User: The target is an anti-sigma factor from Nocardiaceae. Its site consists of an exposed beta strand and the helix beside it.

Target sequence: MTTLPTDLHAGSTIPTLACIRVRAAADQLSTLRGMTCNIAYNHGFDVDGVADLELAIDEAASMLIALAAPGTDITCTFTAPENALRIAVSAISTAEQPAGKSSFSWFVLESLTDHAELDVVRQGAIAYIGTDDAPRRDATNAATVTVTLQKNLLQRPE

Starting minibinder: GLVKAIRLGPRKYYLELDNGTRFIASSDEDDPPDNLTIHITILSNAVDNETSAEIFRLAREYLAQ

Modelled complex:
């Protein structure tokens, strides 16, 4: 007898539920909210958890749209770690200081989720060592900025 | 509803709805058929919650073929 609906094998790998790509534009926030709503509902969140995730994706995507390079996309990757939903929201930025955790937006993300993390990976981010007083400015001074959010499902009594 | 479906590859479809929504649904050819990762790229203007649910339903239907 196979019990596929209750057989969670996430312990060996973290499955990817979906990957969504939209233009980095404010008019696409409603798309991201709707897709997050659908994914979160189907992943087992109640109405309050779904609402929190909709607000969290709206806030995270708004931050990234503000720093996204013109003509680029927002990518949202939904993964299912054990008893949770994880959302990685990414954009490409050419700003010199793309984002930090000191904003009111970050406070909001932390209040709606169980974990929020910011990662910035620059093309050529490894320090240029040993040639002159100024680092070489690269024509590809772009960074991938990722906001990763996680919300745990409520524990069921046994 | 759906007004156009074009197969672009083994697990890749262009889909168009009668409300003007246009999107690409795809999955990795290496994914097992019972555990597909659905990739959606929105090509049109933003969609509402009802349309978002329809997009996922159609993506699952076409990628499971």

How do they meet?

Advisor: The binder's fourth strand pairs with the target strand at Cys19 and Arg21. The loop and helix that follow lie against the target helix, from Gln28 to Ile39. Every structure and effect discussed here is a model's prediction, plausible but untested by experiment.

User: Binder Ile40 makes backbone hydrogen bonds with target Cys19 and Arg21 and rests on Ile20, while binder Ile55 touches target Met35. Does proline in place of Ile40, with leucine in place of Ile55, cost us any binding?

Advisor: Yes, predicted binding falls sharply below that of the starting design, our reference until a mutant beats it. No reliable pose emerges. Proline lacks the amide hydrogen needed for strand pairing, a likely cause, though the changes aren't separated.

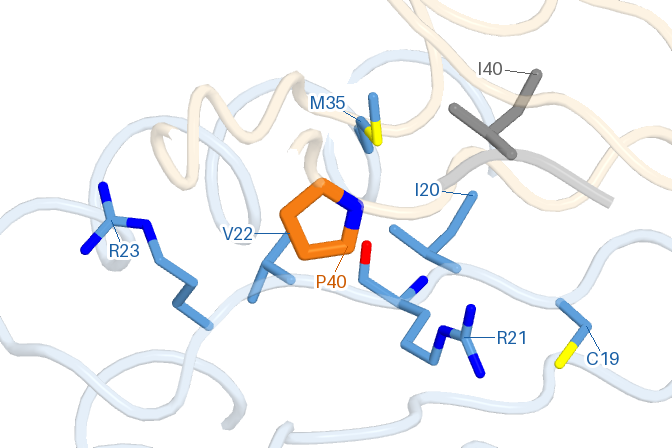
Proline (orange) in place of Ile40 (gray), overlaid on the reference pose near target Cys19, Ile20 and Arg21 (blue). These views use one predicted model apiece and draw its polar contacts as dashes; the text counts only contacts that most of the models share.

User: Binder Ile38 pairs its backbone with target Cys19. Tell me whether serine in its place binds better or worse than the reference.

Advisor: Far worse, by prediction, with no dependable placement on the target. A small polar residue may support this strand poorly.

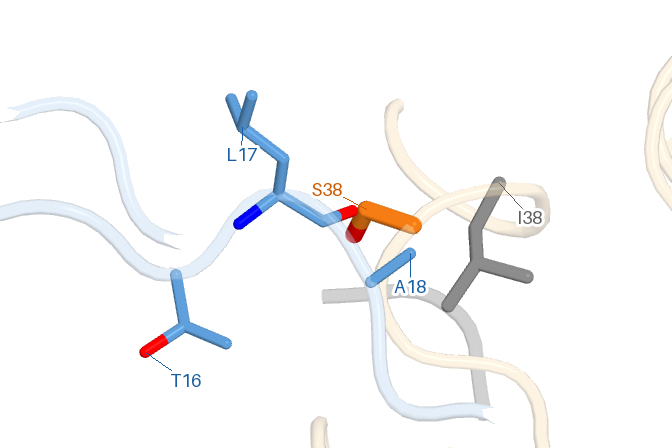
Serine in place of Ile38, overlaid on the reference pose near target Thr16, Leu17 and Ala18.

User: Asn45, in the binder's loop, grazes target Arg23 and Gln28. Does serine in its place leave affinity intact?

Advisor: Yes, predicted affinity is about the same, so the reference stays. Serine just brushes target Gln28, suggesting neither side chain contributes much.

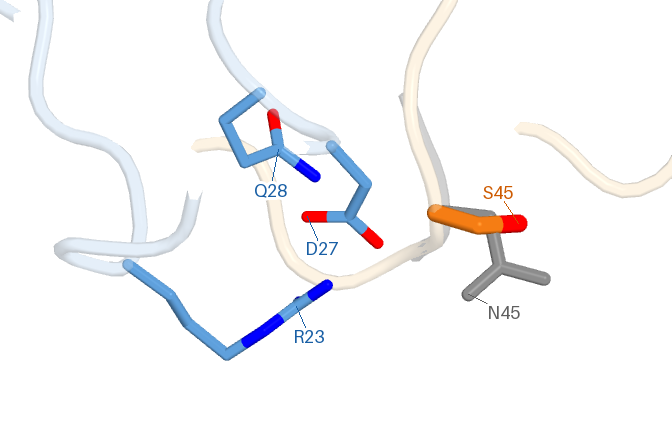
Serine in place of Asn45, with target Arg23, Asp27 and Gln28.

User: Binder Ile40 rests on target Ile20, and Asn49, in the binder's helix, skims target Gly34. Any binding penalty from alanine in place of Ile40 plus arginine in place of Asn49?

Advisor: Yes, a large predicted penalty, and the pose becomes uncertain. Alanine may leave a hydrophobic gap, or arginine may crowd the target helix.

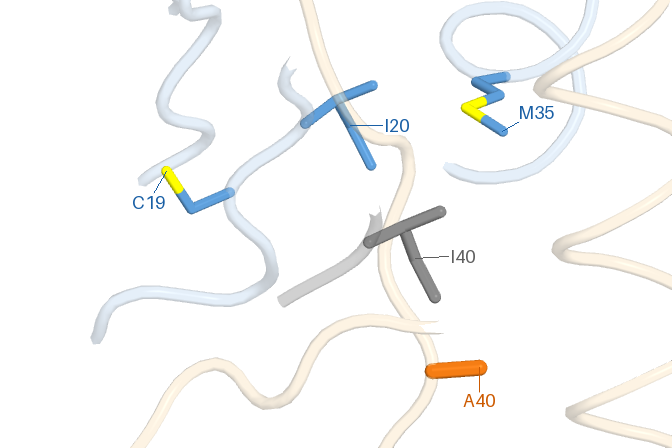
Alanine in place of Ile40, overlaid on the reference pose near target Cys19, Ile20 and Met35.

User: Does tyrosine in place of binder Asn45, which lightly contacts target Arg23 and Gln28, cost us anything?

Advisor: Yes, modelled binding weakens. Tyrosine lies against target Asp27, and binder Ile40 trades target Ile20 for Met35. Since serine is tolerated here, the ring's bulk may be disturbing the fit.

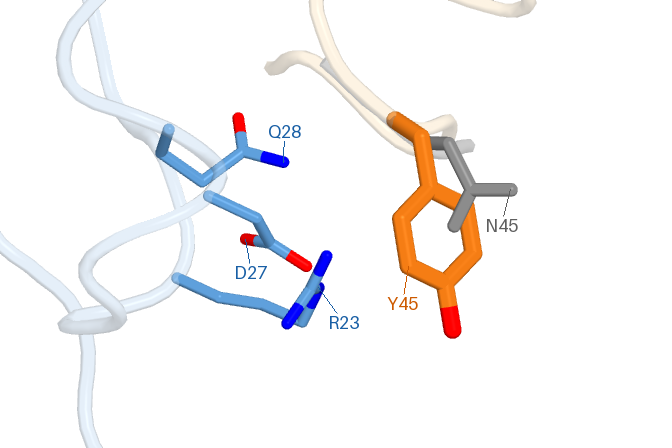
Tyrosine in place of Asn45, with target Arg23, Asp27 and Gln28.

User: Ile42, on the binder's strand, pairs with target Arg21 and nestles against Val22 and Met35. Is binding better or worse with asparagine in its place?

Advisor: Much worse in the model, and the binder shifts. Asn42 makes backbone hydrogen bonds to target Arg23 and Gln28, while binder Leu36 and Ile38 now pair with target Cys19 and Arg21. Losing a hydrophobic anchor apparently lets the strand slip out of register.

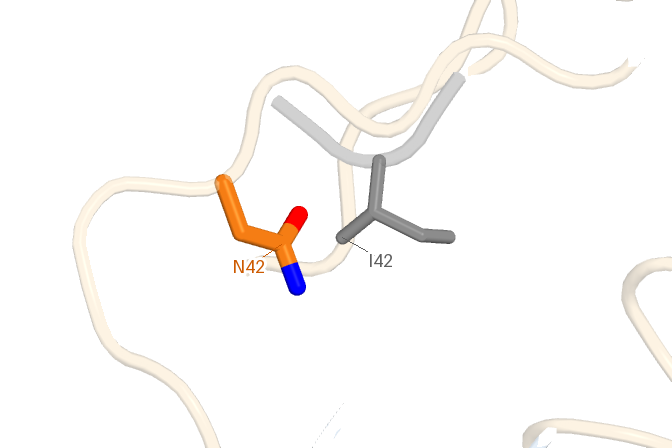
Asparagine in place of Ile42, with the earlier binder overlaid on the new pose.

User: Does leucine in place of binder Ile38, a backbone partner of target Cys19, leave affinity intact?

Advisor: Predicted affinity actually increases, and this mutant becomes the reference. The backbone pairing is unchanged, so the contacts don't explain the gain. Set beside serine's result, it suggests a preference for a sizeable hydrophobic residue.

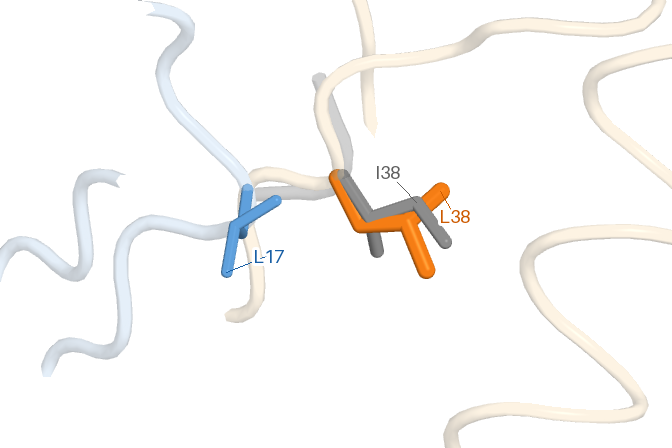
Leucine in place of Ile38, with target Leu17.

User: In the binder's loop, the backbone of Ser44 bonds to target Gln28, and Val47 both bonds to and leans on target Thr31. Any penalty from alanine in place of Ser44 with phenylalanine in place of Val47?

Advisor: Yes, a heavy one is predicted, with no trustworthy pose. The ring may be too large, or serine may help shape the loop; neither change is isolated.

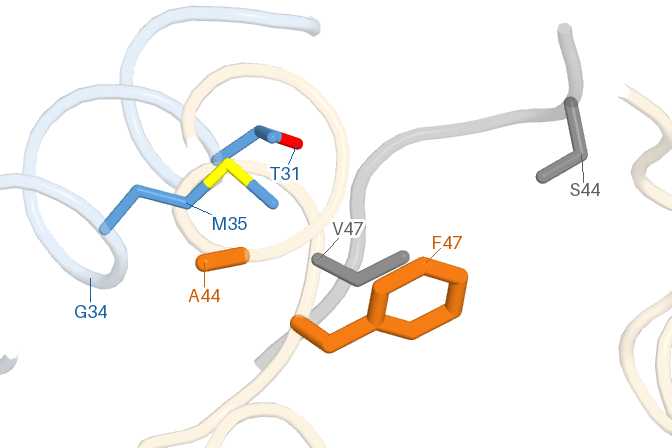
Alanine in place of Ser44 and phenylalanine in place of Val47, overlaid on the reference pose near target Thr31, Gly34 and Met35.

User: Take alanine in place of Ser44 with leucine in place of Ile55, where the binder meets target Gln28 and Met35 respectively. Does that cost binding?

Advisor: Yes, the computed loss is large. Leucine still reaches target Met35, but alanine has no stable contact. Binder Ser52 gains hydrogen bonds to the target helix's backbone, while binder Ile40 and Phe56 both leave target Ile20. That lost packing may matter, and either change could cause it.

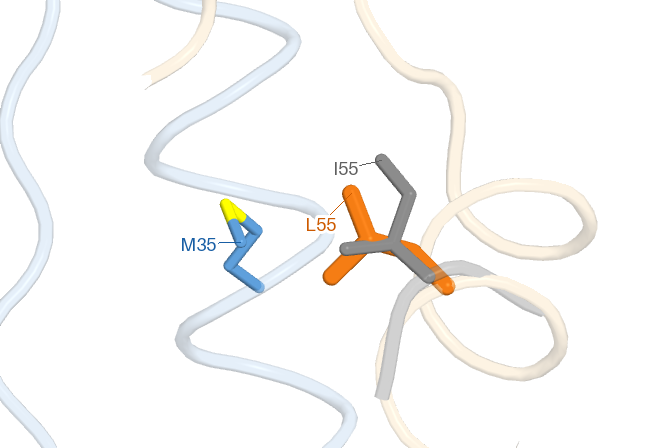
Leucine in place of Ile55, with target Met35.

User: Tell me whether tyrosine in place of binder Ile42, which sits against target Val22 and Met35, binds better or worse.

Advisor: Far worse, as modelled. Tyrosine keeps the pairing with target Arg21 and touches Val22 and Thr31, but binder Ile40 loses target Ile20. Given asparagine's result too, this position probably needs a compact hydrophobic side chain.

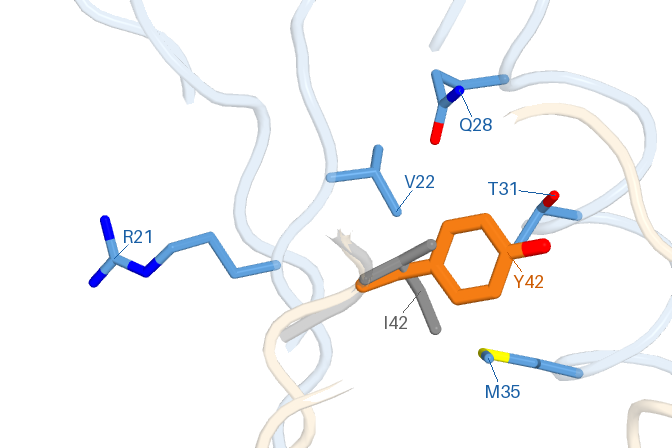
Tyrosine in place of Ile42, with target Arg21, Val22, Thr31 and Met35.

User: Binder Asn49 only skims target Gly34 and Cys37. Is affinity intact with aspartate in its place?

Advisor: Yes, it is expected to hold, and the reference is unchanged. Aspartate grazes target Gly34, probably too peripheral for its charge to matter.

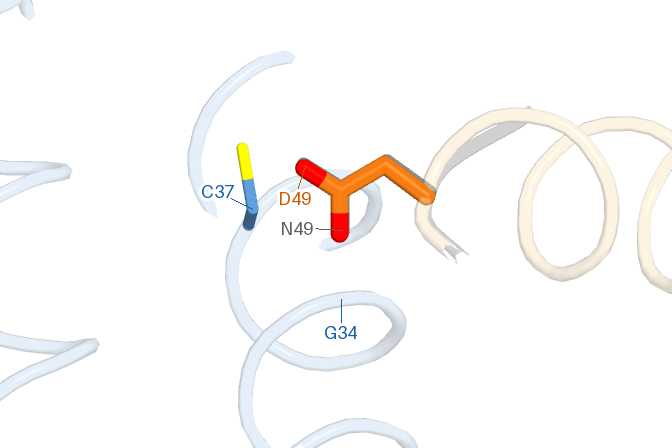
Aspartate in place of Asn49, with target Gly34 and Cys37.

User: His39, on the binder's strand, touches target Cys19, and Ser52, on its helix, faces target Gly34 and Met35. Any penalty from valine in place of His39 and glutamine in place of Ser52?

Advisor: Yes, a severe predicted penalty. Both keep their packing, and glutamine adds hydrogen bonds to target Met35 and Asn38. Binder Asn45 gains one to target Arg23, while binder Thr37 loses its bond to target Thr16. These contacts don't readily explain the drop; glutamine might crowd the helices, but valine could also be responsible.

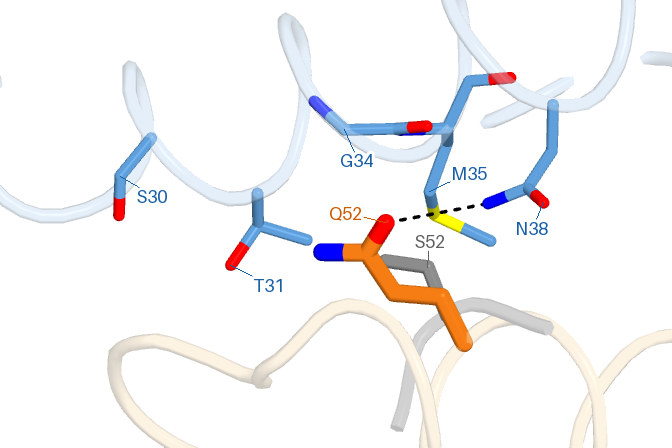
Glutamine in place of Ser52, with target Gly34, Met35 and Asn38.

User: Binder Ile40 and Ile55 cover target Ile20 and Met35 respectively. Do tryptophan in place of Ile40 and valine in place of Ile55 cost us anything?

Advisor: Yes, a great deal of predicted binding, and no convincing pose remains. Tryptophan plausibly overfills the space, although every mutant at position 40 carries a second change.

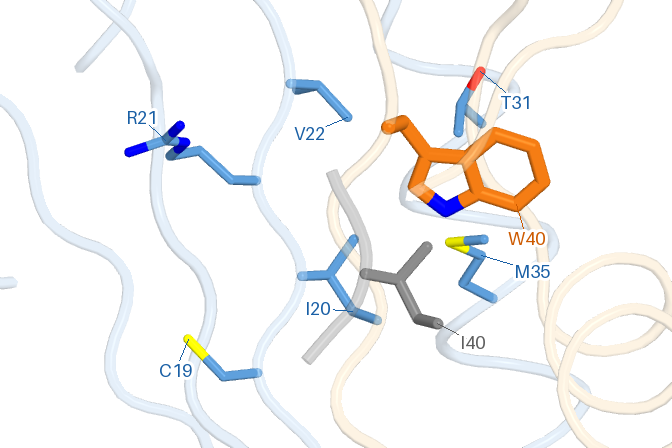
Tryptophan in place of Ile40, overlaid on the reference pose near target Ile20, Val22 and Met35.

User: Binder Thr37, just before the strand, touches target Thr16 and bonds to its backbone. Phe56, on the binder's helix, contacts target Ile20, Met35, Asn38 and Ile39. Is binding better or worse with alanine in place of Thr37 and isoleucine in place of Phe56?

Advisor: Better, by prediction, so both join Leu38 in the reference. Alanine touches target Thr16 without the hydrogen bond, and isoleucine meets target Met35 and Asn38. Binder Leu38 now reaches target Ala18 and binder Val47 bonds to target Ser30, though binder Ile42 leaves target Met35. The smaller side chains may let the binder settle more comfortably, but neither earns the credit alone.

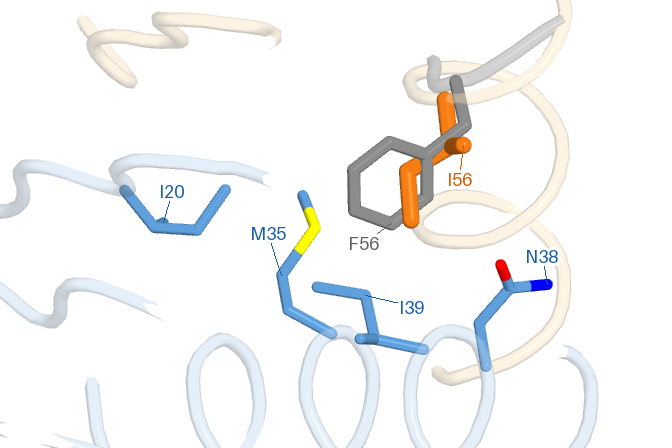
Isoleucine in place of Phe56, with target Ile20, Met35, Asn38 and Ile39.

User: Leu36, in a binder loop, hardly reaches target Leu17. Does tryptophan in its place preserve affinity?

Advisor: Yes, computed affinity is similar, and the reference keeps leucine. The ring only brushes target Thr16, so it probably buries little surface.

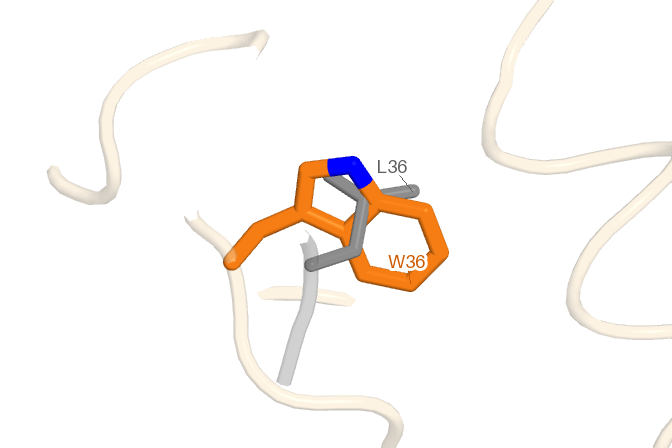
Tryptophan in place of binder Leu36.

User: Thr41, on the binder's strand, lies against target Arg21. Any penalty from valine in its place?

Advisor: None predicted, and no bonus either, so threonine stays. The similarly shaped valine makes the same contact, suggesting the hydroxyl is dispensable.

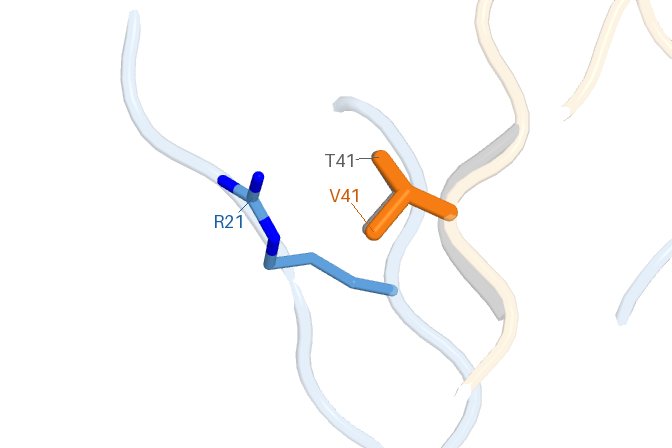
Valine in place of Thr41, with target Arg21.

User: Ala46, in the binder's loop, rests on target Gln28. Does glycine in its place cost any binding?

Advisor: No, it gains binding in the model and becomes the reference. Glycine's backbone bonds to target Asp27, and binder Val47 and Ser52 gain hydrogen bonds to the backbone of target Thr31. Glycine's flexibility probably lets the loop follow the target helix more closely.

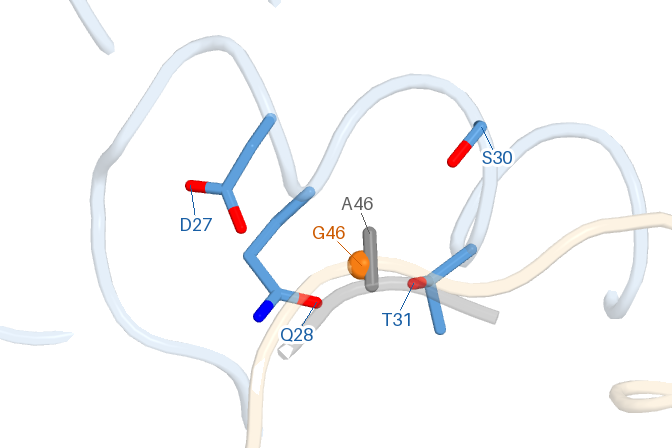
Glycine in place of Ala46, with target Asp27, Gln28, Ser30 and Thr31.

User: Ala53, in the binder's helix, grazes target Asn38. Tell me whether glycine in its place binds better or worse.

Advisor: Neither; predicted binding looks about equal, and alanine stays. The same faint contact remains, so the methyl group seems to add little.

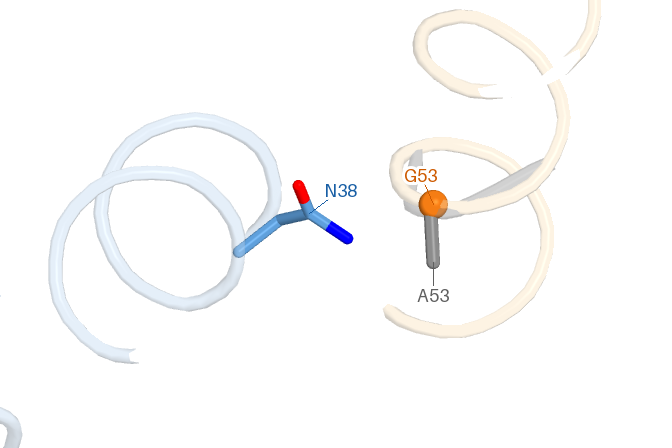
Glycine in place of Ala53, with target Asn38.

User: Binder Ser52 now bonds to the backbone of target Thr31 and sits against Gly34 and Met35. Does alanine in its place leave affinity intact?

Advisor: Yes, modelled affinity holds, and the reference stands. Alanine keeps the packing without the hydrogen bond, suggesting that small size matters more than the hydroxyl.

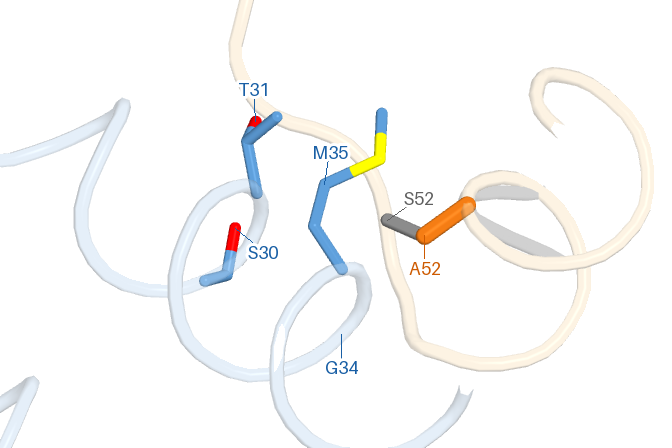
Alanine in place of Ser52, with target Thr31, Gly34 and Met35.

User: Which design comes out best overall?

Advisor: The one with alanine in place of Thr37, leucine in place of Ile38, glycine in place of Ala46 and isoleucine in place of Phe56. It is predicted to bind far better than the start, with a confidently modelled interface.

Final sequence: GLVKAIRLGPRKYYLELDNGTRFIASSDEDDPPDNLALHITILSNGVDNETSAEIIRLAREYLAQ

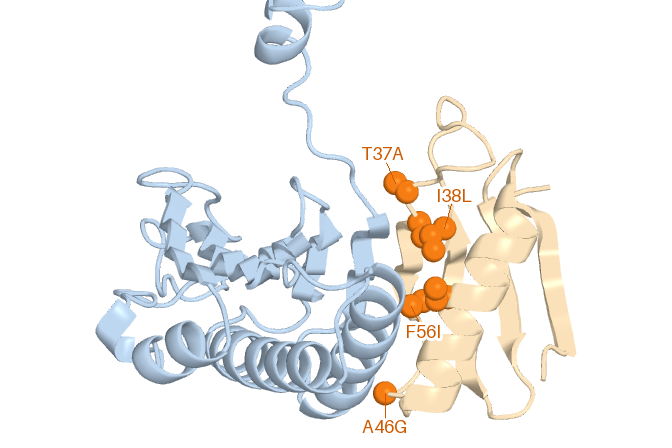
The final complex, with the target pale blue, the binder pale orange and side chains that differ from the start as orange spheres.

User: What does this target want from a binder?

Advisor: The predictions favor a strand whose backbone pairs with target Leu17, Cys19 and Arg21. Along it, binder Leu38, Ile40 and Ile42 lay medium-sized aliphatic side chains on target Ala18, Ile20 and Val22 respectively.

They also favor a close-fitting loop, with binder Ser44, Gly46 and Val47 offering backbone hydrogen bonds to target Asp27, Gln28, Ser30 and Thr31. On the binder's helix, they prefer a small residue at 52, opposite target Gly34, and aliphatic residues at 55 and 56 over target Met35, though those two positions are only changed alongside others. Binder positions 36, 41, 49 and 53 tolerate the replacements tried.

They argue against small polar residues at binder positions 38 and 42 and tyrosine at 42 or 45. Less certainly, because the changes come in pairs, they disfavor proline, alanine or tryptophan at 40, alanine at 44, and bulkier side chains at 47 or 52.